# Antibody side chains against a Gemmata DUF4279 protein

The target was a DUF4279 domain-containing protein from Gemmata, possibly a single domain of it.

Target sequence: MPGCVLRVDGAEFDPDAFLSASGLVTDTIYHRGDRRSARAIHTTSGFTALVCDEDENGFAGQVRSAIQYLHANSAALSHLRSCPGIAAVLDFGCDFPVQEVAGRFYQLPLALLTECTALGIEIELSVYATQ

Starting antibody Fv, numbered sequentially along each chain: VH: EVQLVESGGGLVQPGGSLRLSCAASGFTVSDASMHWVRQAPGKGLEWVGWINLQIGAANYADSVKGRFTISADTSKNTAYLQMNSLRAEDTAVYYCAREDNEYPGGGGYPDAIAYWGQGTLVTVSS VL: DIQMTQSPSSLSASVGDRVTITCRASQDVSNKLAWYQQKPGKAPKLLIYSGFILLSGVPSRFSGSGSGTDFTLTISSLQPEDFATYYCQQTLSERLTFGQGTKVEIK

Computed backbone of the complex, before any changes:
Amino acid sequence: MPGCVLRVDGAEFDPDAFLSASGLVTDTIYHRGDRRSARAIHTTSGFTALVCDEDENGFAGQVRSAIQYLHANSAALSHLRSCPGIAAVLDFGCDFPVQEVAGRFYQLPLALLTECTALGIEIELSVYATQ
Amino acid sequence: EVQLVESGGGLVQPGGSLRLSCAASGFTVSDASMHWVRQAPGKGLEWVGWINLQIGAANYADSVKGRFTISADTSKNTAYLQMNSLRAEDTAVYYCAREDNEYPGGGGYPDAIAYWGQGTLVTVSS
Amino acid sequence: DIQMTQSPSSLSASVGDRVTITCRASQDVSNKLAWYQQKPGKAPKLLIYSGFILLSGVPSRFSGSGSGTDFTLTISSLQPEDFATYYCQQTLSERLTFGQGTKVEIK
């Protein structure tokens, strides 16, 4: 499972223009109409960028990496505000080992929320039931 | 609310033809991959085929290729399964089903068939 | 086509038992594996996609694991409503294939 990924997309979004203007480094770029699988297509254009790999330090480590990432790339990411009709999301991968715990806490510190709000970035927790 | 309602099943002779309909609501058939899956009495699930209007393609199981055709009519929001040259082994409940053109993280279920109709029975018998 | 082999074909179990069903693909399907539950007279219901991700509303006693060719569905504590037939399906290729099914019966 990847740790944390920035995902930006929209039906009318132009990822090539954004990346050219901002200089942001990305892992994946896709365009509306591209094949997503043998049987499906992308309905939006966008990109993903790896914020942190799978992280032994758990969710708190992913959050620290995300804050560092947002700070280091704030100039590039500020270009997102000029891109109408997009969804920009930090996606945190979270395991929930159902055999070991009754519950798990995922704390979102104020530093993360402040940075995301300033950049127009939403937070998504992708919680996976594991054994 | 996504709903899929199959119709058109019935009794047909070997060598005959039948067209099944799948009326969709809660989504537009052109926004998904539409599947047909069948289940012979007392047997397991068998995938029959899919159509995706945005890709402009369809694909079929070898057991039905050349005899069955999947189509869709966006004006009626309905998918169809045209079955020709029917054989006794085509006797089954036929399910219409939806696979999203889904984007990960957008609330859909990628690479899976999350929405199913109730099925319609086709009996091929002399 | 990619062949999907489920094991066992059927099993008998009691309420509260841990149940394990395996699914083997004839070639690498990455994580493109779904699990379905079907009760008599009903359409199949998707439980798990991408090998391990539970659908919203599916009880947490269900879990999936594996990747590549070997996959497992586990029910940690079997409940009365879990007596059903379970199917795996590879969703990697243009031509999808189901396993033959595993019937879970009350002992």

All structures and outcomes here were computed, and none reflects a measured affinity.

## Around target Arg39 and Arg36

Heavy-chain S33V, in CDR-H1, ranked about level with the starting sequence. Serine had hydrogen-bonded to the backbone of target Arg39. Valine, lacking a hydroxyl, packed against Arg39 and Ala40 instead, while heavy-chain Ile55 lost contact with those residues. The exchange appeared roughly even, and serine stayed.

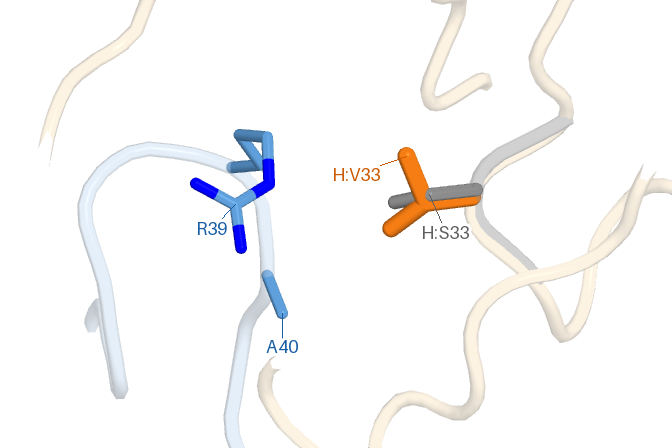
Heavy-chain S33V beside target Arg39 and Ala40, with the old side chain gray, the new one orange and target residues blue. Each close-up shows one of several predicted models, with close polar atoms joined by dashes; the text goes by what most predictions agree on, which may be fewer bonds.

Heavy-chain Y103K/D111E with light-chain T91D came out behind in the prediction. In the parent sequence, the best design so far, Tyr103 had no stable contact, Asp111 formed salt bridges with target Arg36 and Arg39, and the Thr91 backbone hydrogen-bonded to Arg39. The variant could not be placed reliably, and no single swap could be blamed.

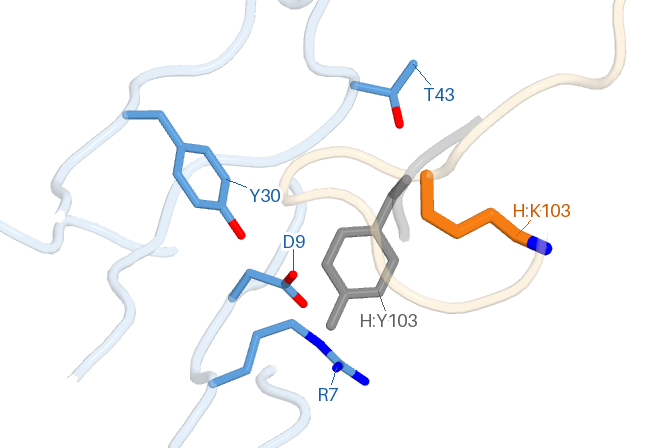
Heavy-chain Y103K, laid onto the parent's pose, with target Arg7, Asp9, Tyr30 and Thr43.

Heavy-chain P110K, in CDR-H3, was predicted to bind better and was carried forward. Proline had only grazed target Arg36, and lysine made no lasting contact. Elsewhere, heavy-chain Glu99 packed against Arg39, Asn101 met Ala40, and the Gly106 backbone hydrogen-bonded to Glu124, although some contacts vanished, including Asp111's salt bridge to Arg39. Removing proline's backbone constraint may have let the loop settle differently.

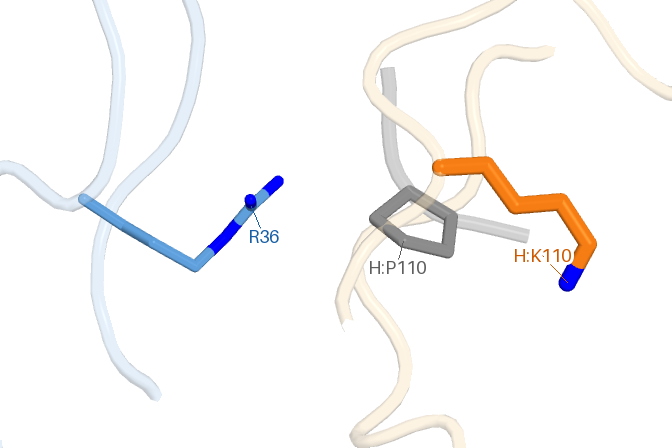
Heavy-chain P110K near target Arg36.

## The periphery and CDR-H3

Light-chain L55Q, in CDR-L2, left the ranking essentially unchanged and was not kept. Neither leucine nor the more polar glutamine held a contact with the target. Heavy-chain Gly106 switched its backbone hydrogen bond from target Glu124 to Asp91, and Tyr103 lost a hydrogen bond to target Arg7.

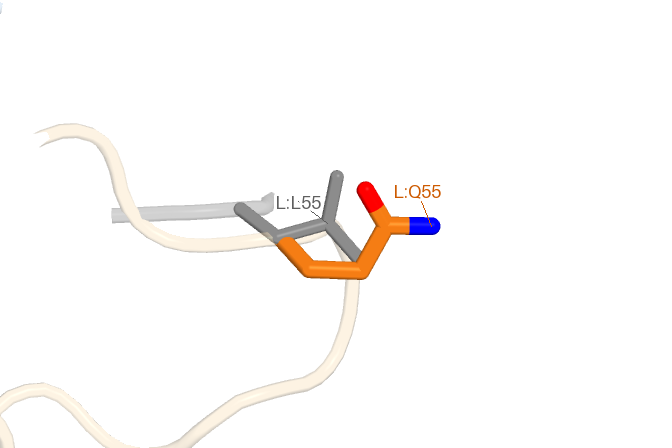
Light-chain L55Q, with no target residue close enough to draw.

The calculation was indifferent to heavy-chain T28S, so the parent sequence stood. This CDR-H1 swap removed only a methyl group, at a position where neither residue engaged the target.

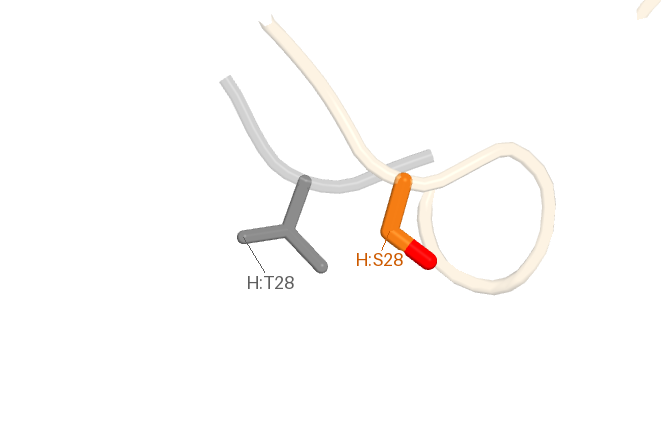
Heavy-chain T28S, with no target residue within drawing range.

Heavy-chain Y103D was predicted to be tolerated, without a gain, and was set aside. Tyrosine had by then been packing against target Arg7 and hydrogen-bonding to it. Aspartate gave this up and sat near the like-charged target Asp9. The contacts did not explain why that cost so little, although heavy-chain Gly106 gained a backbone hydrogen bond to target Asp91.

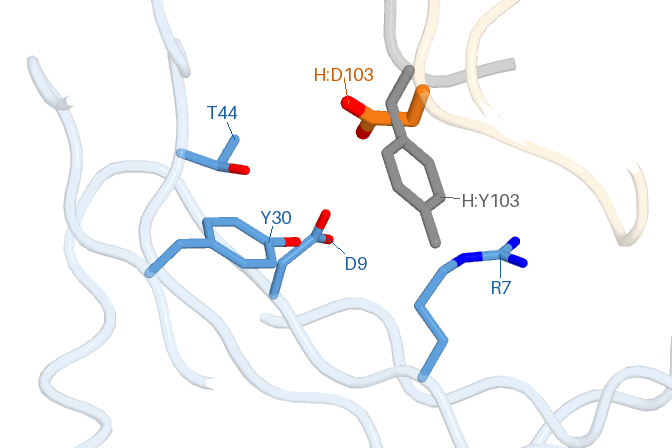
Heavy-chain Y103D with target Arg7, Asp9, Tyr30 and Thr44.

Heavy-chain D111W ranked far worse. Aspartate had paired with target Arg36, whereas with the bulky, uncharged tryptophan no dependable binding pose emerged. This lone swap suggested that a small acidic side chain helped anchor CDR-H3 to the target's arginine-rich loop. Aspartate was retained.

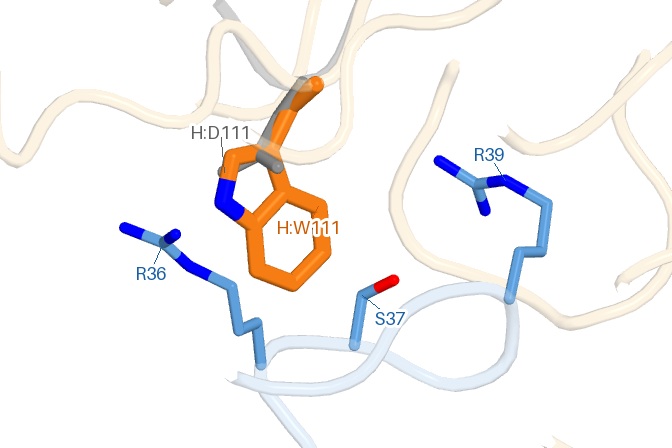
Heavy-chain D111W with target Arg36, Ser37 and Arg39.

## CDR-L3 and the heavy-chain loops

Heavy-chain T28S/P104T with light-chain S93T came out ahead in the prediction and became the parent sequence. Neither heavy-chain position had a stable contact before or after, and Thr93 kept serine's backbone hydrogen bond to target Arg39. Light-chain Phe52 regained packing on target Tyr128 as Ile53 lost it. T28S alone had been neutral. Losing another CDR-H3 proline might have helped, but its effect was not separated from that of S93T.

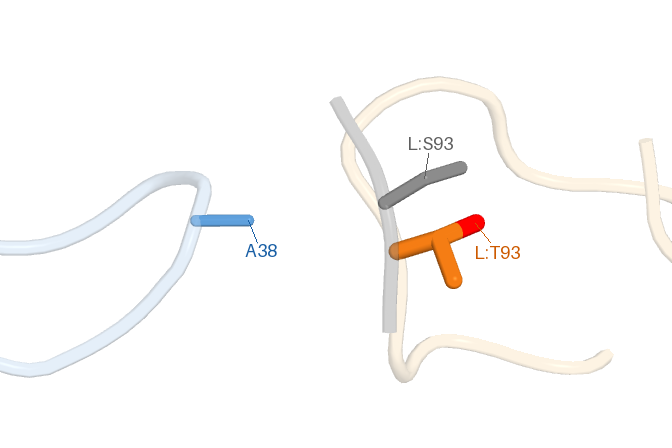
Light-chain S93T near target Ala38.

Light-chain L92K was disfavored by the calculation and dropped. Leucine and lysine both only brushed target Ala38 and Arg39, so direct contacts offered little explanation. A positive charge near an arginine-rich loop may have been unwelcome. New hydrogen bonds from CDR-H3 to target Asp91 and Tyr128 did not rescue the design.

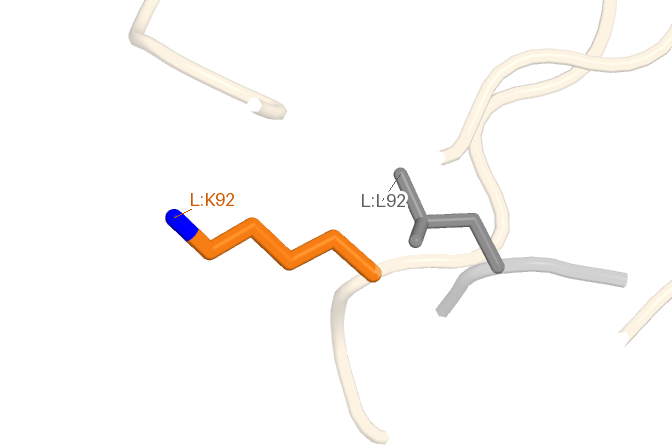
Light-chain L92K, with no target residue near enough to show.

## Large side chains in CDR-H2, CDR-H3 and the light chain

Heavy-chain N101Y/Y109W/D111Y ranked worse than the parent sequence. Where asparagine had lightly touched target Arg36 and Ala40, Tyr101 packed against them and hydrogen-bonded to the Arg39 backbone. Trp109 kept tyrosine's packing on Arg36 and added His42. Tyr111 packed on Ser37 and hydrogen-bonded to the Arg36 backbone, but the salt bridge was gone. That loss plausibly outweighed the added packing, consistent with D111W, though the swaps were not separated here.

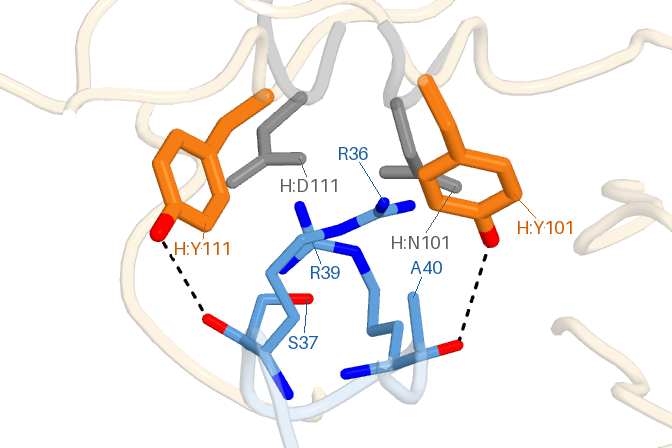
Heavy-chain D111Y and N101Y with target Arg36, Ser37, Arg39 and Ala40, the parent laid onto the new pose.

Heavy-chain W50I/I55G with light-chain F52Y was predicted to bind worse. In CDR-H2, Ile50 still packed against target Arg39, with less surface to offer than tryptophan. Gly55 lost isoleucine's packing on Arg35, Arg39 and Ala40 and merely grazed Ile41. Tyr52 gave up phenylalanine's contact with target Tyr128, and heavy-chain Ser33 lost its hydrogen bond. Thinner packing was a likely cause, and none of these swaps was kept.

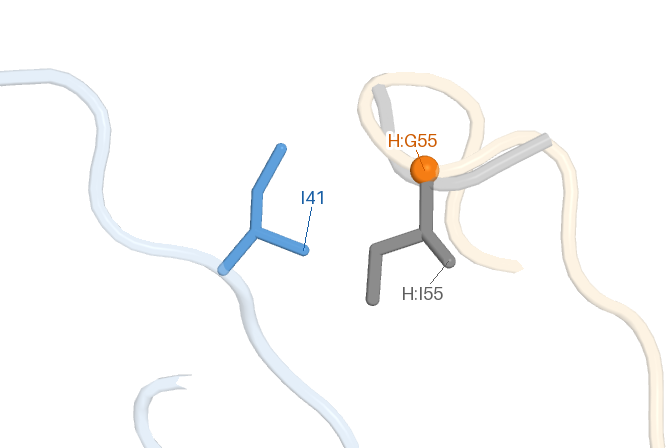
Heavy-chain I55G near target Ile41, the parent laid onto the new pose.

Heavy-chain Y109E with light-chain F52I/T93W fell behind in the prediction. Glu109 preserved tyrosine's packing on target Arg36 and added a salt bridge, while Trp93 kept the backbone hydrogen bond to Arg39. Ile52 lost phenylalanine's packing on target Tyr128, although light-chain Ile53 picked it up. A well-matched new charge was thus not enough to carry this combination, and the parent sequence stayed.

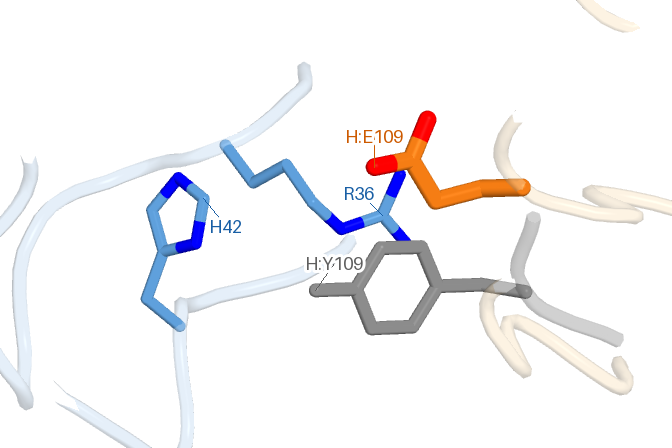
Heavy-chain Y109E with target Arg36 and His42.

## CDR-L2, the target's strands and the Arg39 site

Light-chain L55Q, made on the parent sequence that now included heavy-chain T28S/P104T and light-chain S93T, was favored by the calculation and kept. Again, neither residue had a stable target contact. In the heavy chain, Tyr103 gained a hydrogen bond to target Asp91, and the backbones of Asn101 and Thr104 bonded to Arg36 and Tyr128. The benefit seemed indirect and dependent on the surrounding sequence. The Asp91 and Tyr128 bonds had also appeared in lower-ranked designs, so they could not explain it alone.

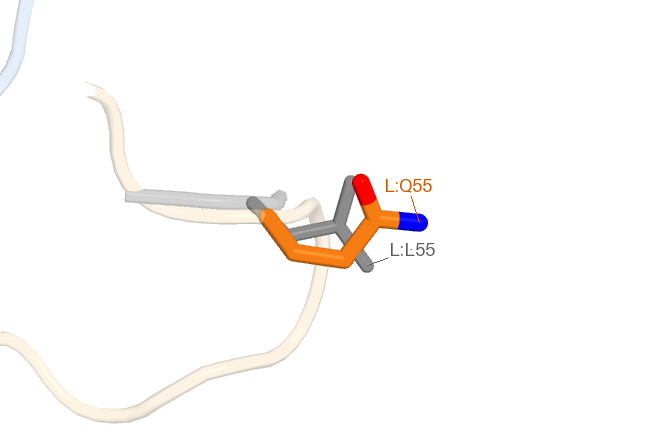
Light-chain L55Q, the parent laid onto the new pose, with no target residue close enough to draw.

Heavy-chain Y103R was predicted to be damaging and was discarded. Tyrosine had packed against and hydrogen-bonded to target Arg7 and Asp91. Arginine kept only the packing on Arg7, bringing like charges together, and heavy-chain Asn101 and Thr104 lost their backbone hydrogen bonds. Since aspartate had been tolerated in an earlier parent, the positive charge may have mattered more than the missing ring.

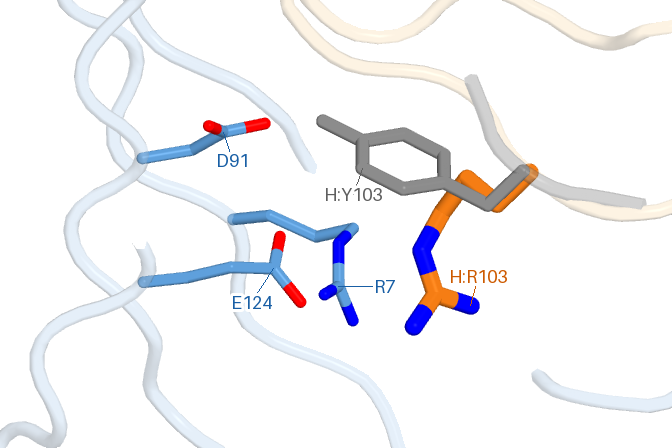
Heavy-chain Y103R with target Arg7, Asp91 and Glu124.

Light-chain L96W, in CDR-L3, ranked worse, so leucine remained. Both side chains packed against target Arg39, but with tryptophan heavy-chain Asn101 lost contact with Ala40. The larger ring gained no new partner and may have crowded the site.

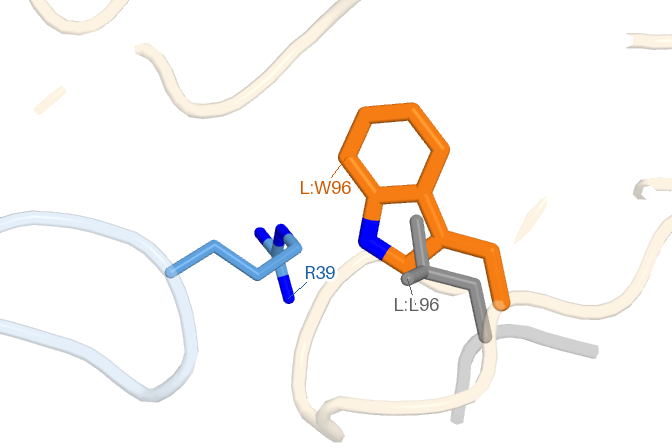
Light-chain L96W beside target Arg39.

## The resulting interface

The best design carried heavy-chain T28S/P104T/P110K and light-chain L55Q/S93T. It ranked far better than the start, with a moderately confident predicted interface.

Its sequence: VH: EVQLVESGGGLVQPGGSLRLSCAASGFSVSDASMHWVRQAPGKGLEWVGWINLQIGAANYADSVKGRFTISADTSKNTAYLQMNSLRAEDTAVYYCAREDNEYTGGGGYKDAIAYWGQGTLVTVSS VL: DIQMTQSPSSLSASVGDRVTITCRASQDVSNKLAWYQQKPGKAPKLLIYSGFILQSGVPSRFSGSGSGTDFTLTISSLQPEDFATYYCQQTLTERLTFGQGTKVEIK

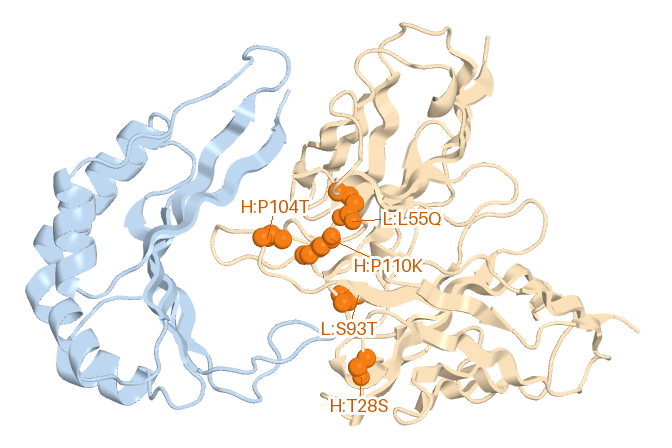
The whole final complex, with the target pale blue, the binder pale orange and side chains differing from the start as orange spheres.

The predictions favored a binder built around the target loop from Arg35 to Ile41. Arg39 was central, met by acidic heavy-chain Glu99, packing from heavy-chain Trp50 and Ile55 and light-chain Leu96, and hydrogen bonds from heavy-chain Ser33 and Asn52 and the backbones of light-chain Thr91 and Thr93. Arg36 was best matched by the short acid of heavy-chain Asp111, with Tyr109 packing alongside. Arg35 paired with light-chain Glu94.

On the target's strands, heavy-chain Tyr103 spanned Arg7 and Asp91, while hydrophobic light-chain Phe52 and Ile53 covered Tyr128. The favored swaps added no stable side-chain contacts of their own, and may instead have helped the loops sit well, notably by removing CDR-H3 prolines.

The calculation argued against aromatic replacements for heavy-chain Asp111, tryptophan at light-chain 96, and positive charge at heavy-chain 103 or light-chain 92. Less firmly, since the evidence came from combined swaps, it favored keeping heavy-chain Trp50 and Ile55 large and light-chain 52 as phenylalanine.